# Side-chain substitutions in a minibinder against a PilZ domain-containing protein

The target is a PilZ domain-containing protein from Acidobacteriota.

Target sequence: MDRSRVRIGRPPARSESMPSTHKKVIVRKVDRDSISGYVSPTSFVREGKLELLNTAGNVVGIDLKDIKSVYFVREFGDSESLLRKTFTSRPRTEGLWVRLKFKDKEVVEGLMPNDLSQQIDEGFLINPPDLRSNTQRIFVPRSALESLTVLAVIGATHRKRRRPEDQLQVPMFGE

Starting binder sequence: MKIELEAENISEEAKKRFKEFQEKKKPKLFFIVEVDGNVRAYMFRQDENGEQKLKVKEFPSKEAAEEAKKKYLQ

In silico complex, binder last:
Amino acid sequence: MDRSRVRIGRPPARSESMPSTHKKVIVRKVDRDSISGYVSPTSFVREGKLELLNTAGNVVGIDLKDIKSVYFVREFGDSESLLRKTFTSRPRTEGLWVRLKFKDKEVVEGLMPNDLSQQIDEGFLINPPDLRSNTQRIFVPRSALESLTVLAVIGATHRKRRRPEDQLQVPMFGE
Amino acid sequence: MKIELEAENISEEAKKRFKEFQEKKKPKLFFIVEVDGNVRAYMFRQDENGEQKLKVKEFPSKEAAEEAKKKYLQ
């Protein structure tokens, strides 16, 4: 019996438009300018500068002191910054629930996940409150912040604790 | 930048140690936390100007984190 099914699907020749090692970012500067580009997700800060591959294909260094925040985004475009700046309810993902107060008075909440690799000495990586947002992760330089407040440690207490005393279990701090 | 603790689910002893860290301007504070079998250290520093830093690291075991604590606090 012959194969009468014609190959309709042309070769899956969709070339990768982007190396798997780079992530799309929007760099928000303190002067309200923004710059779109790409960063290496594991090594985007060197010597106080963000290393950005811009859309023209050039690598540029942006001083962290000029950066308010770096949004890791799914798509470029005219999308707004964040759909939501604060959690509406207690986060269900483990980590540190934090509130960031920027020097320009903006307030943003986020979650620093427990599964993080090393934090960058020059700032903080957080997950934004709305996971459906175009923005998936935010890097915030220390120089942009007035304060960081730990609102809660979200952990094993959401994993069906059966004993009443489990919530007061020690090892959160002081060990 | 200043780090603050407001969480209600943090033990009173931990809150006291953090307050002491800030009020006595201690240079370092190191907490070991175990969450769902993952061992994590919360490392606080402050410099002479009161500039505070927080770093979080994961460790393969509580013993490894305790070793890191000794080295960090020296």

All structures and binding effects described here are computed predictions, and none has been measured.

## The loop after strand 1, and strand 2

The first mutant changes binder asparagine 9 to histidine, with this predicted consequence for complex formation: no appreciable difference. Asn9 hydrogen bonds to the backbone of target Val153, whereas His9 finds no lasting partner, so the bond appears dispensable. The starting design remains the baseline against which mutants are compared.

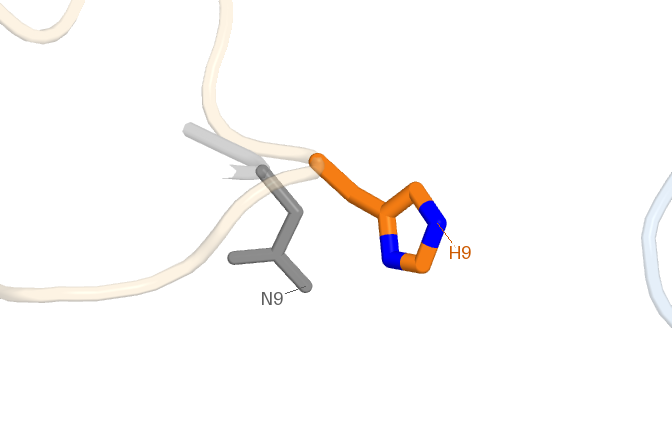
Asparagine 9 to histidine, with the old side chain in gray and the new in orange; target residues, blue in the close-ups, are here too distant to be drawn. The close-ups each come from a single predicted structure, whose polar contacts are dashed; some don't hold up in repeat predictions, and the text doesn't count them.

If we change phenylalanine 31 to leucine in strand 2, the model predicts much tighter binding. Phe31 rests against target Gly174, while Leu31 has no persistent contact with the target. The binder settles into a different position, where its Glu8 forms a salt bridge with target Arg90 and its Asn9 and Val35 meet target Val153. The benefit is probably indirect, with the smaller side chain allowing a better fit elsewhere. This mutant becomes the baseline.

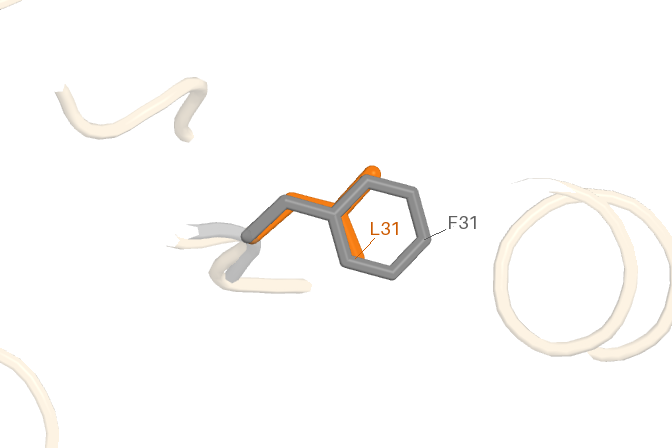
Phenylalanine 31 to leucine, with the earlier binder superimposed on the new pose and no target residue near enough to show.

## Strand 4 near target Leu116 and Glu94

Predicted binding, given the substitution of lysine 57 to isoleucine, drops sharply. Ile57 keeps the lysine's contact with target Leu116 and adds target Pro171, but the binder moves. Its Glu8 loses the salt bridge to target Arg90, and its Lys55 parts from target Leu116. The added hydrophobic contact apparently cannot offset this rearrangement, and Lys57 is kept.

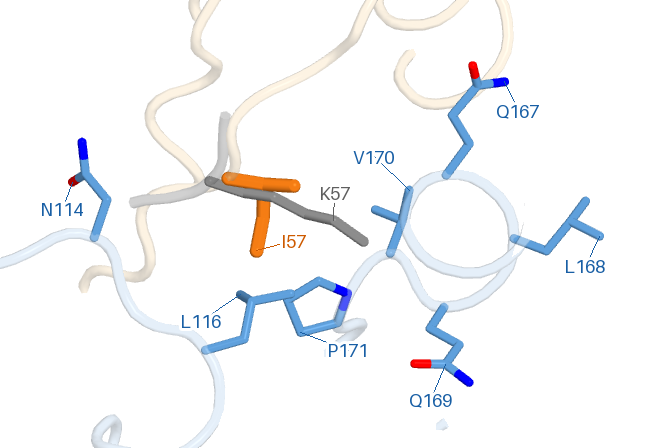
Lysine 57 to isoleucine, with target Asn114, Leu116 and Gln167 through Pro171.

Our calculations indicate that changing lysine 57 to glutamate is roughly neutral toward complex formation. Glu57 still lies against target Leu116, suggesting that a positive charge is not needed here. Binder Glu8 again loses its salt bridge, perhaps compensated by a new one between binder Lys53 and target Asp121 and by added packing against target Met172. The baseline is unchanged.

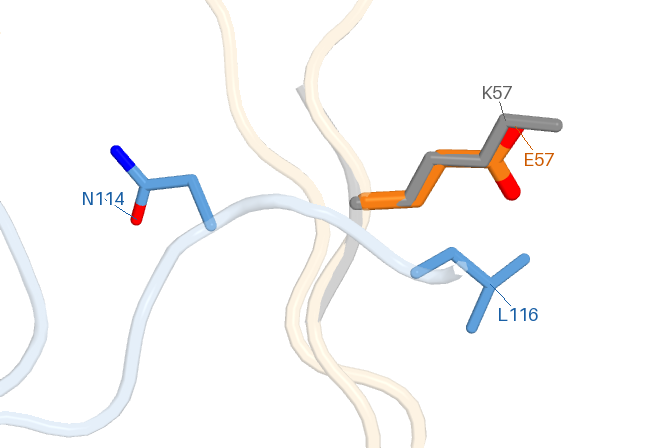
Lysine 57 to glutamate, superimposed on the new pose beside target Asn114 and Leu116.

The neighbouring substitution, glutamate 58 to tryptophan, has as its computed consequence a loss of binding. Glu58 sits near target Glu94, which is also negative, while Trp58 only grazes target Asn114. Although the potential repulsion is gone, binder Lys55 no longer rests against target Leu116 and Gln119, so the bulky ring may disturb the seating of the strand. It is not carried forward.

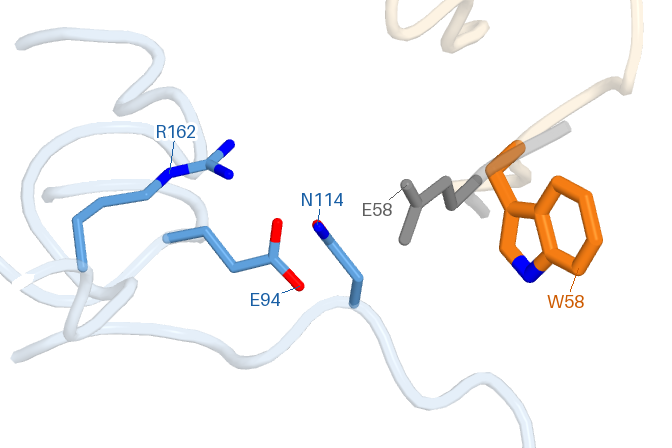
Glutamate 58 to tryptophan, with target Glu94, Asn114 and Arg162.

If we change glutamate 58 to serine, we can expect steady binding. Ser58 brushes target Glu94 and Asn114, and binder Lys55 keeps its contacts. Removing the charge without adding bulk brings no clear benefit, which implies that the two adjacent glutamates cost little. The baseline retains Glu58.

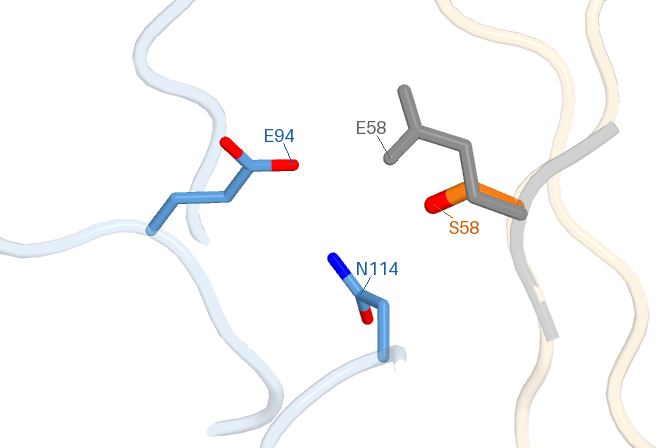
Glutamate 58 to serine, superimposed on the new pose near target Glu94 and Asn114.

Modelled binding, given lysine 57 to valine, falls steeply. Val57 still contacts target Leu116, but binder Lys55 loses its hold on that residue, as it does in the isoleucine mutant, and binder Asn9 loses its packing against target Val153. Across the variants, position 57 seems to suit a flexible side chain with a charged tip better than a hydrophobic one branched next to the backbone. Lys57 stays.

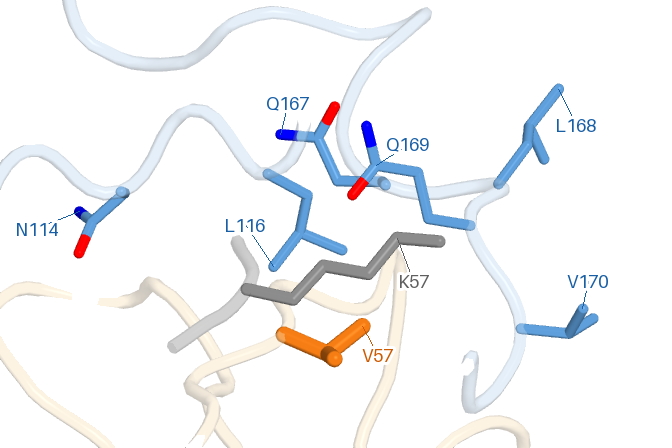
Lysine 57 to valine, with target Asn114, Leu116 and Gln167 through Val170.

## Contacts with target Arg99 and Arg142

According to our calculations, changing glutamate 6 to phenylalanine, in the loop after strand 1, disfavors complex formation. Phe6 preserves the backbone hydrogen bond to target Val150 and the packing against target Thr149, but it cannot replace the glutamate's salt bridge with target Arg99. As no other contact changes, the missing charge pair is the likely cause, and Glu6 is retained.

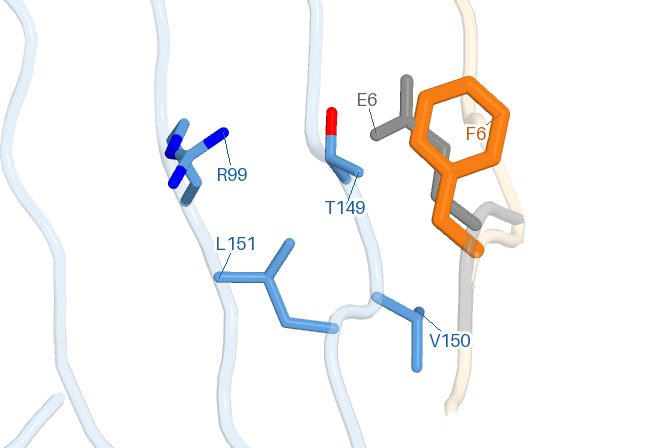
Glutamate 6 to phenylalanine, with target Arg99, Thr149, Val150 and Leu151.

For lysine 53 to phenylalanine, in strand 4, the predicted consequence is a large gain in binding. Both side chains lie against target Asp121 and Arg142, but the lysine brings its positive charge close to the arginine's. Phenylalanine removes that repulsion and offers a flat ring, a good partner for a guanidinium group. The ring itself may matter, since earlier mutants separate the two charges without any gain. Phe53 joins Leu31 in the baseline.

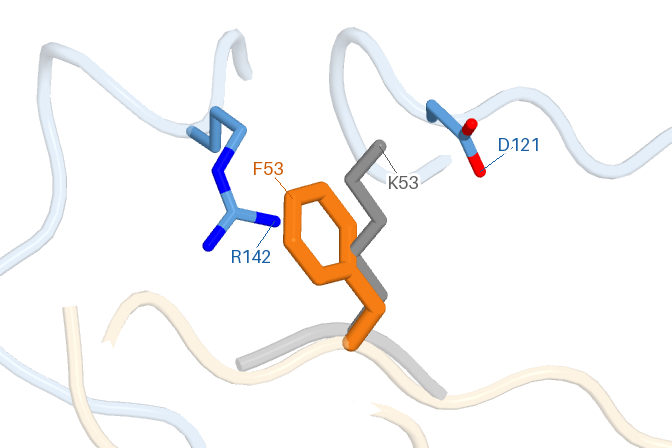
Lysine 53 to phenylalanine, superimposed on the new pose with target Asp121 and Arg142.

## The loop and sheet around target Leu96 and Val153

If we change serine 11 to asparagine, predicted binding holds steady. This loop position only skims target Val170 and Pro171, and the longer asparagine extends that faint contact to target Gln169 and Met172. Binder Glu8 gains a backbone hydrogen bond to target Leu151, without evident benefit. The substitution is not adopted.

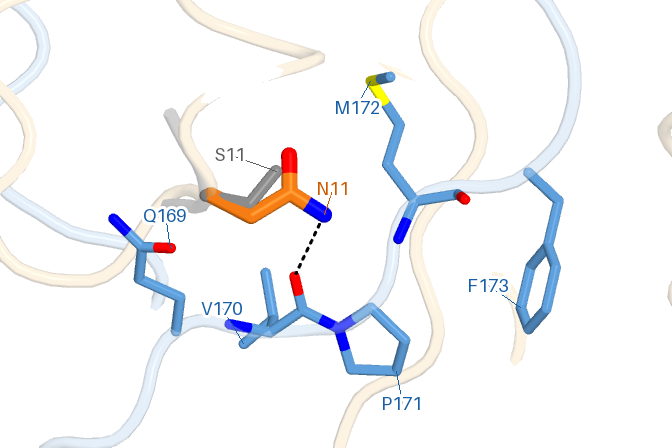
Serine 11 to asparagine, with target Gln169 through Phe173.

Computed binding, given tyrosine 42 to leucine in strand 3, rises. Tyr42 contacts target Leu96 and Val153, whereas Leu42 keeps only the first. The binder repositions so that its Val33 and Arg40 reach target Val153, and Arg40 also hydrogen bonds to target Asn114. A compact aliphatic side chain plausibly satisfies target Leu96 while letting the sheet fit more closely. Leu42 enters the baseline.

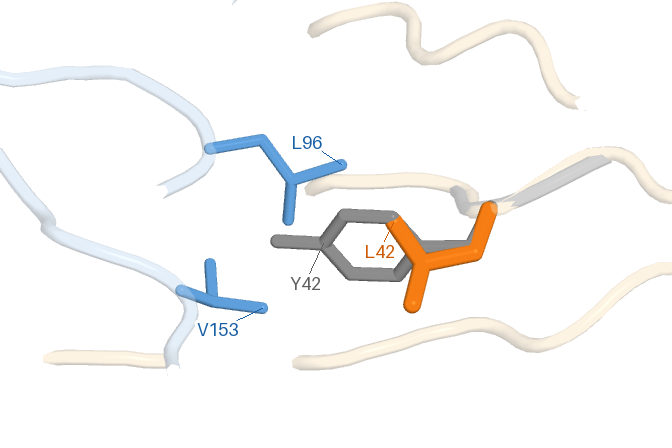
Tyrosine 42 to leucine, superimposed on the new pose with target Leu96 and Val153.

Our calculations find the loop substitution alanine 7 to valine essentially neutral. Ala7 shares a backbone hydrogen bond with target Val150, while Val7 instead nestles against target Val150 and Ala152. Binder Met1 also loses contact with target Leu148. These changes may simply cancel, and Ala7 is kept.

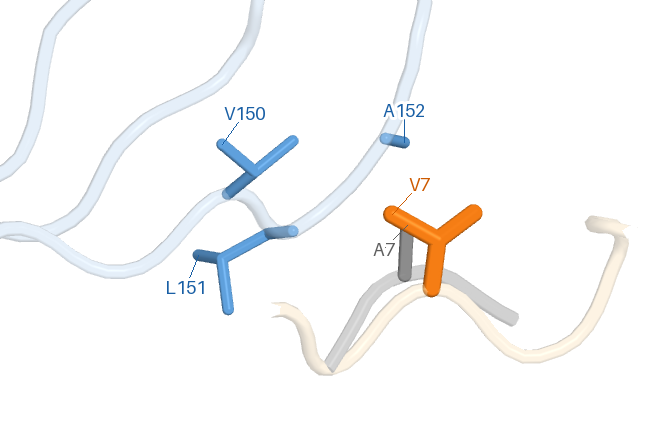
Alanine 7 to valine, superimposed on the new pose with target Val150, Leu151 and Ala152.

Changing valine 35 to phenylalanine, in strand 2, makes no real difference to predicted binding. Val35 touches target Val153, and the larger ring also reaches target Ile154 and Gly155. However, binder Val33 loses target Val153 and binder Val56 loses target Met112, so the packing seems merely redistributed. The baseline stands.

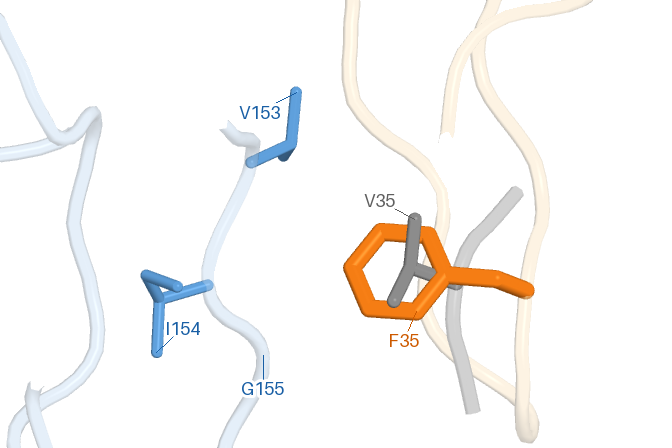
Valine 35 to phenylalanine, with target Val153, Ile154 and Gly155.

## Contacts with target Glu94 and Asn114

If we change glutamate 58 to alanine in strand 4, we can expect much the same binding. With the charge beside target Glu94 removed, the binder adjusts its position, and Ala58 meets target Asn114 through packing and a backbone hydrogen bond. Binder Arg40 gives up its own hydrogen bond to that asparagine. As with serine, a small side chain appears acceptable but offers no advantage, so Glu58 remains.

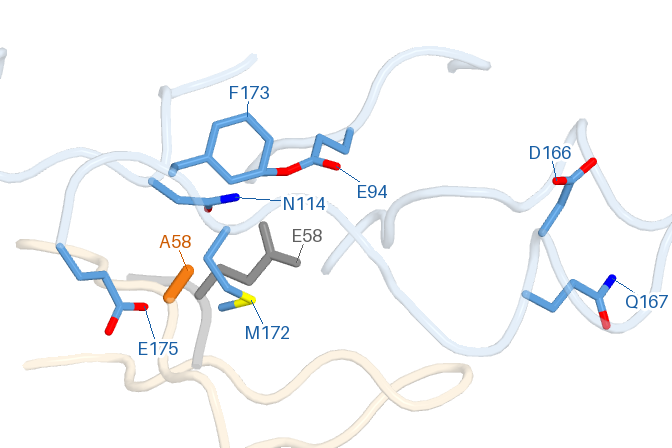
Glutamate 58 to alanine, with target residues including Glu94, Asn114, Asp166 and Met172.

Modelled binding, given arginine 40 to asparagine in strand 3, stays level. Asn40 loses the arginine's salt bridge with target Glu94 but still hydrogen bonds to target Asn114 and touches target Val153. Either the bridge contributes little, or new contacts, such as binder Met43 with target Leu116, make up for it. Arg40 is retained.

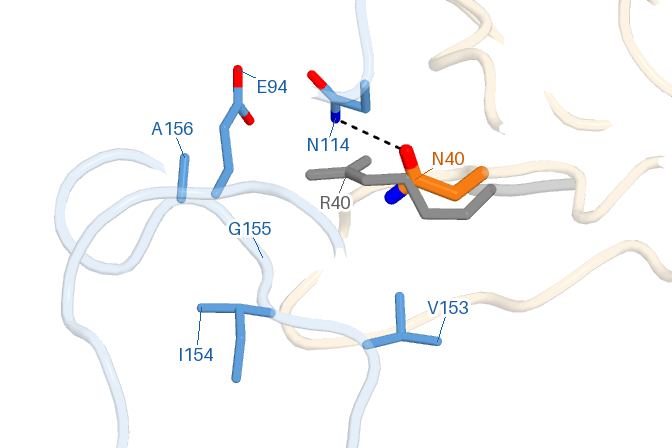
Arginine 40 to asparagine, with target Glu94, Asn114 and Val153 through Ala156.

## The interface as a whole

The best design of the series combines phenylalanine 31 to leucine, tyrosine 42 to leucine and lysine 53 to phenylalanine. It is predicted to bind far better than the starting design, and its interface is modelled with confidence.

Final binder sequence: MKIELEAENISEEAKKRFKEFQEKKKPKLFLIVEVDGNVRALMFRQDENGEQFLKVKEFPSKEAAEEAKKKYLQ

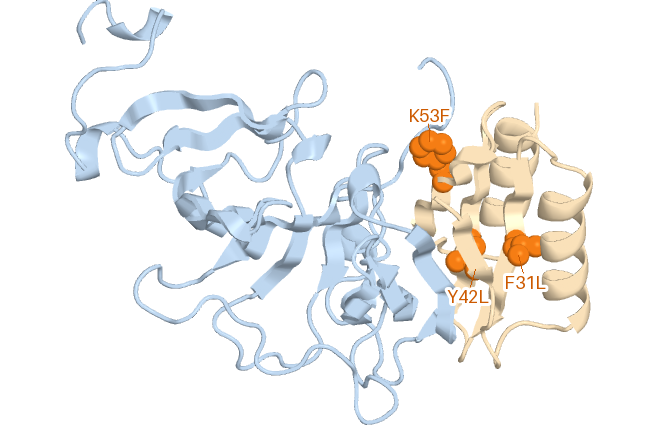
The final complex, with the target in pale blue, the binder in pale orange and the substituted side chains as orange spheres.

The predictions favor a binder that pairs its backbone, through Lys2, Glu4 and Glu6, with the target strand from Glu146 to Val150, and lays its sheet against target Leu96, Leu116 and Val153. On the binder, they favor an acidic residue at position 6 for target Arg99 and an uncharged aromatic ring at 53 for target Arg142. Leucine is preferred to the original aromatic residues at 42, facing target Leu96, and at 31, where the effect seems indirect. Position 57 suits a flexible side chain of either charge.

The substitutions to avoid are isoleucine or valine at 57, tryptophan at 58 and phenylalanine at 6. The first three all separate binder Lys55 from target Leu116, which suggests that this contact is worth preserving. Binder positions 7, 9, 11, 35 and 40 tolerate the replacements tested, as 58 does small residues, and added contacts at such sites do not by themselves improve predicted binding.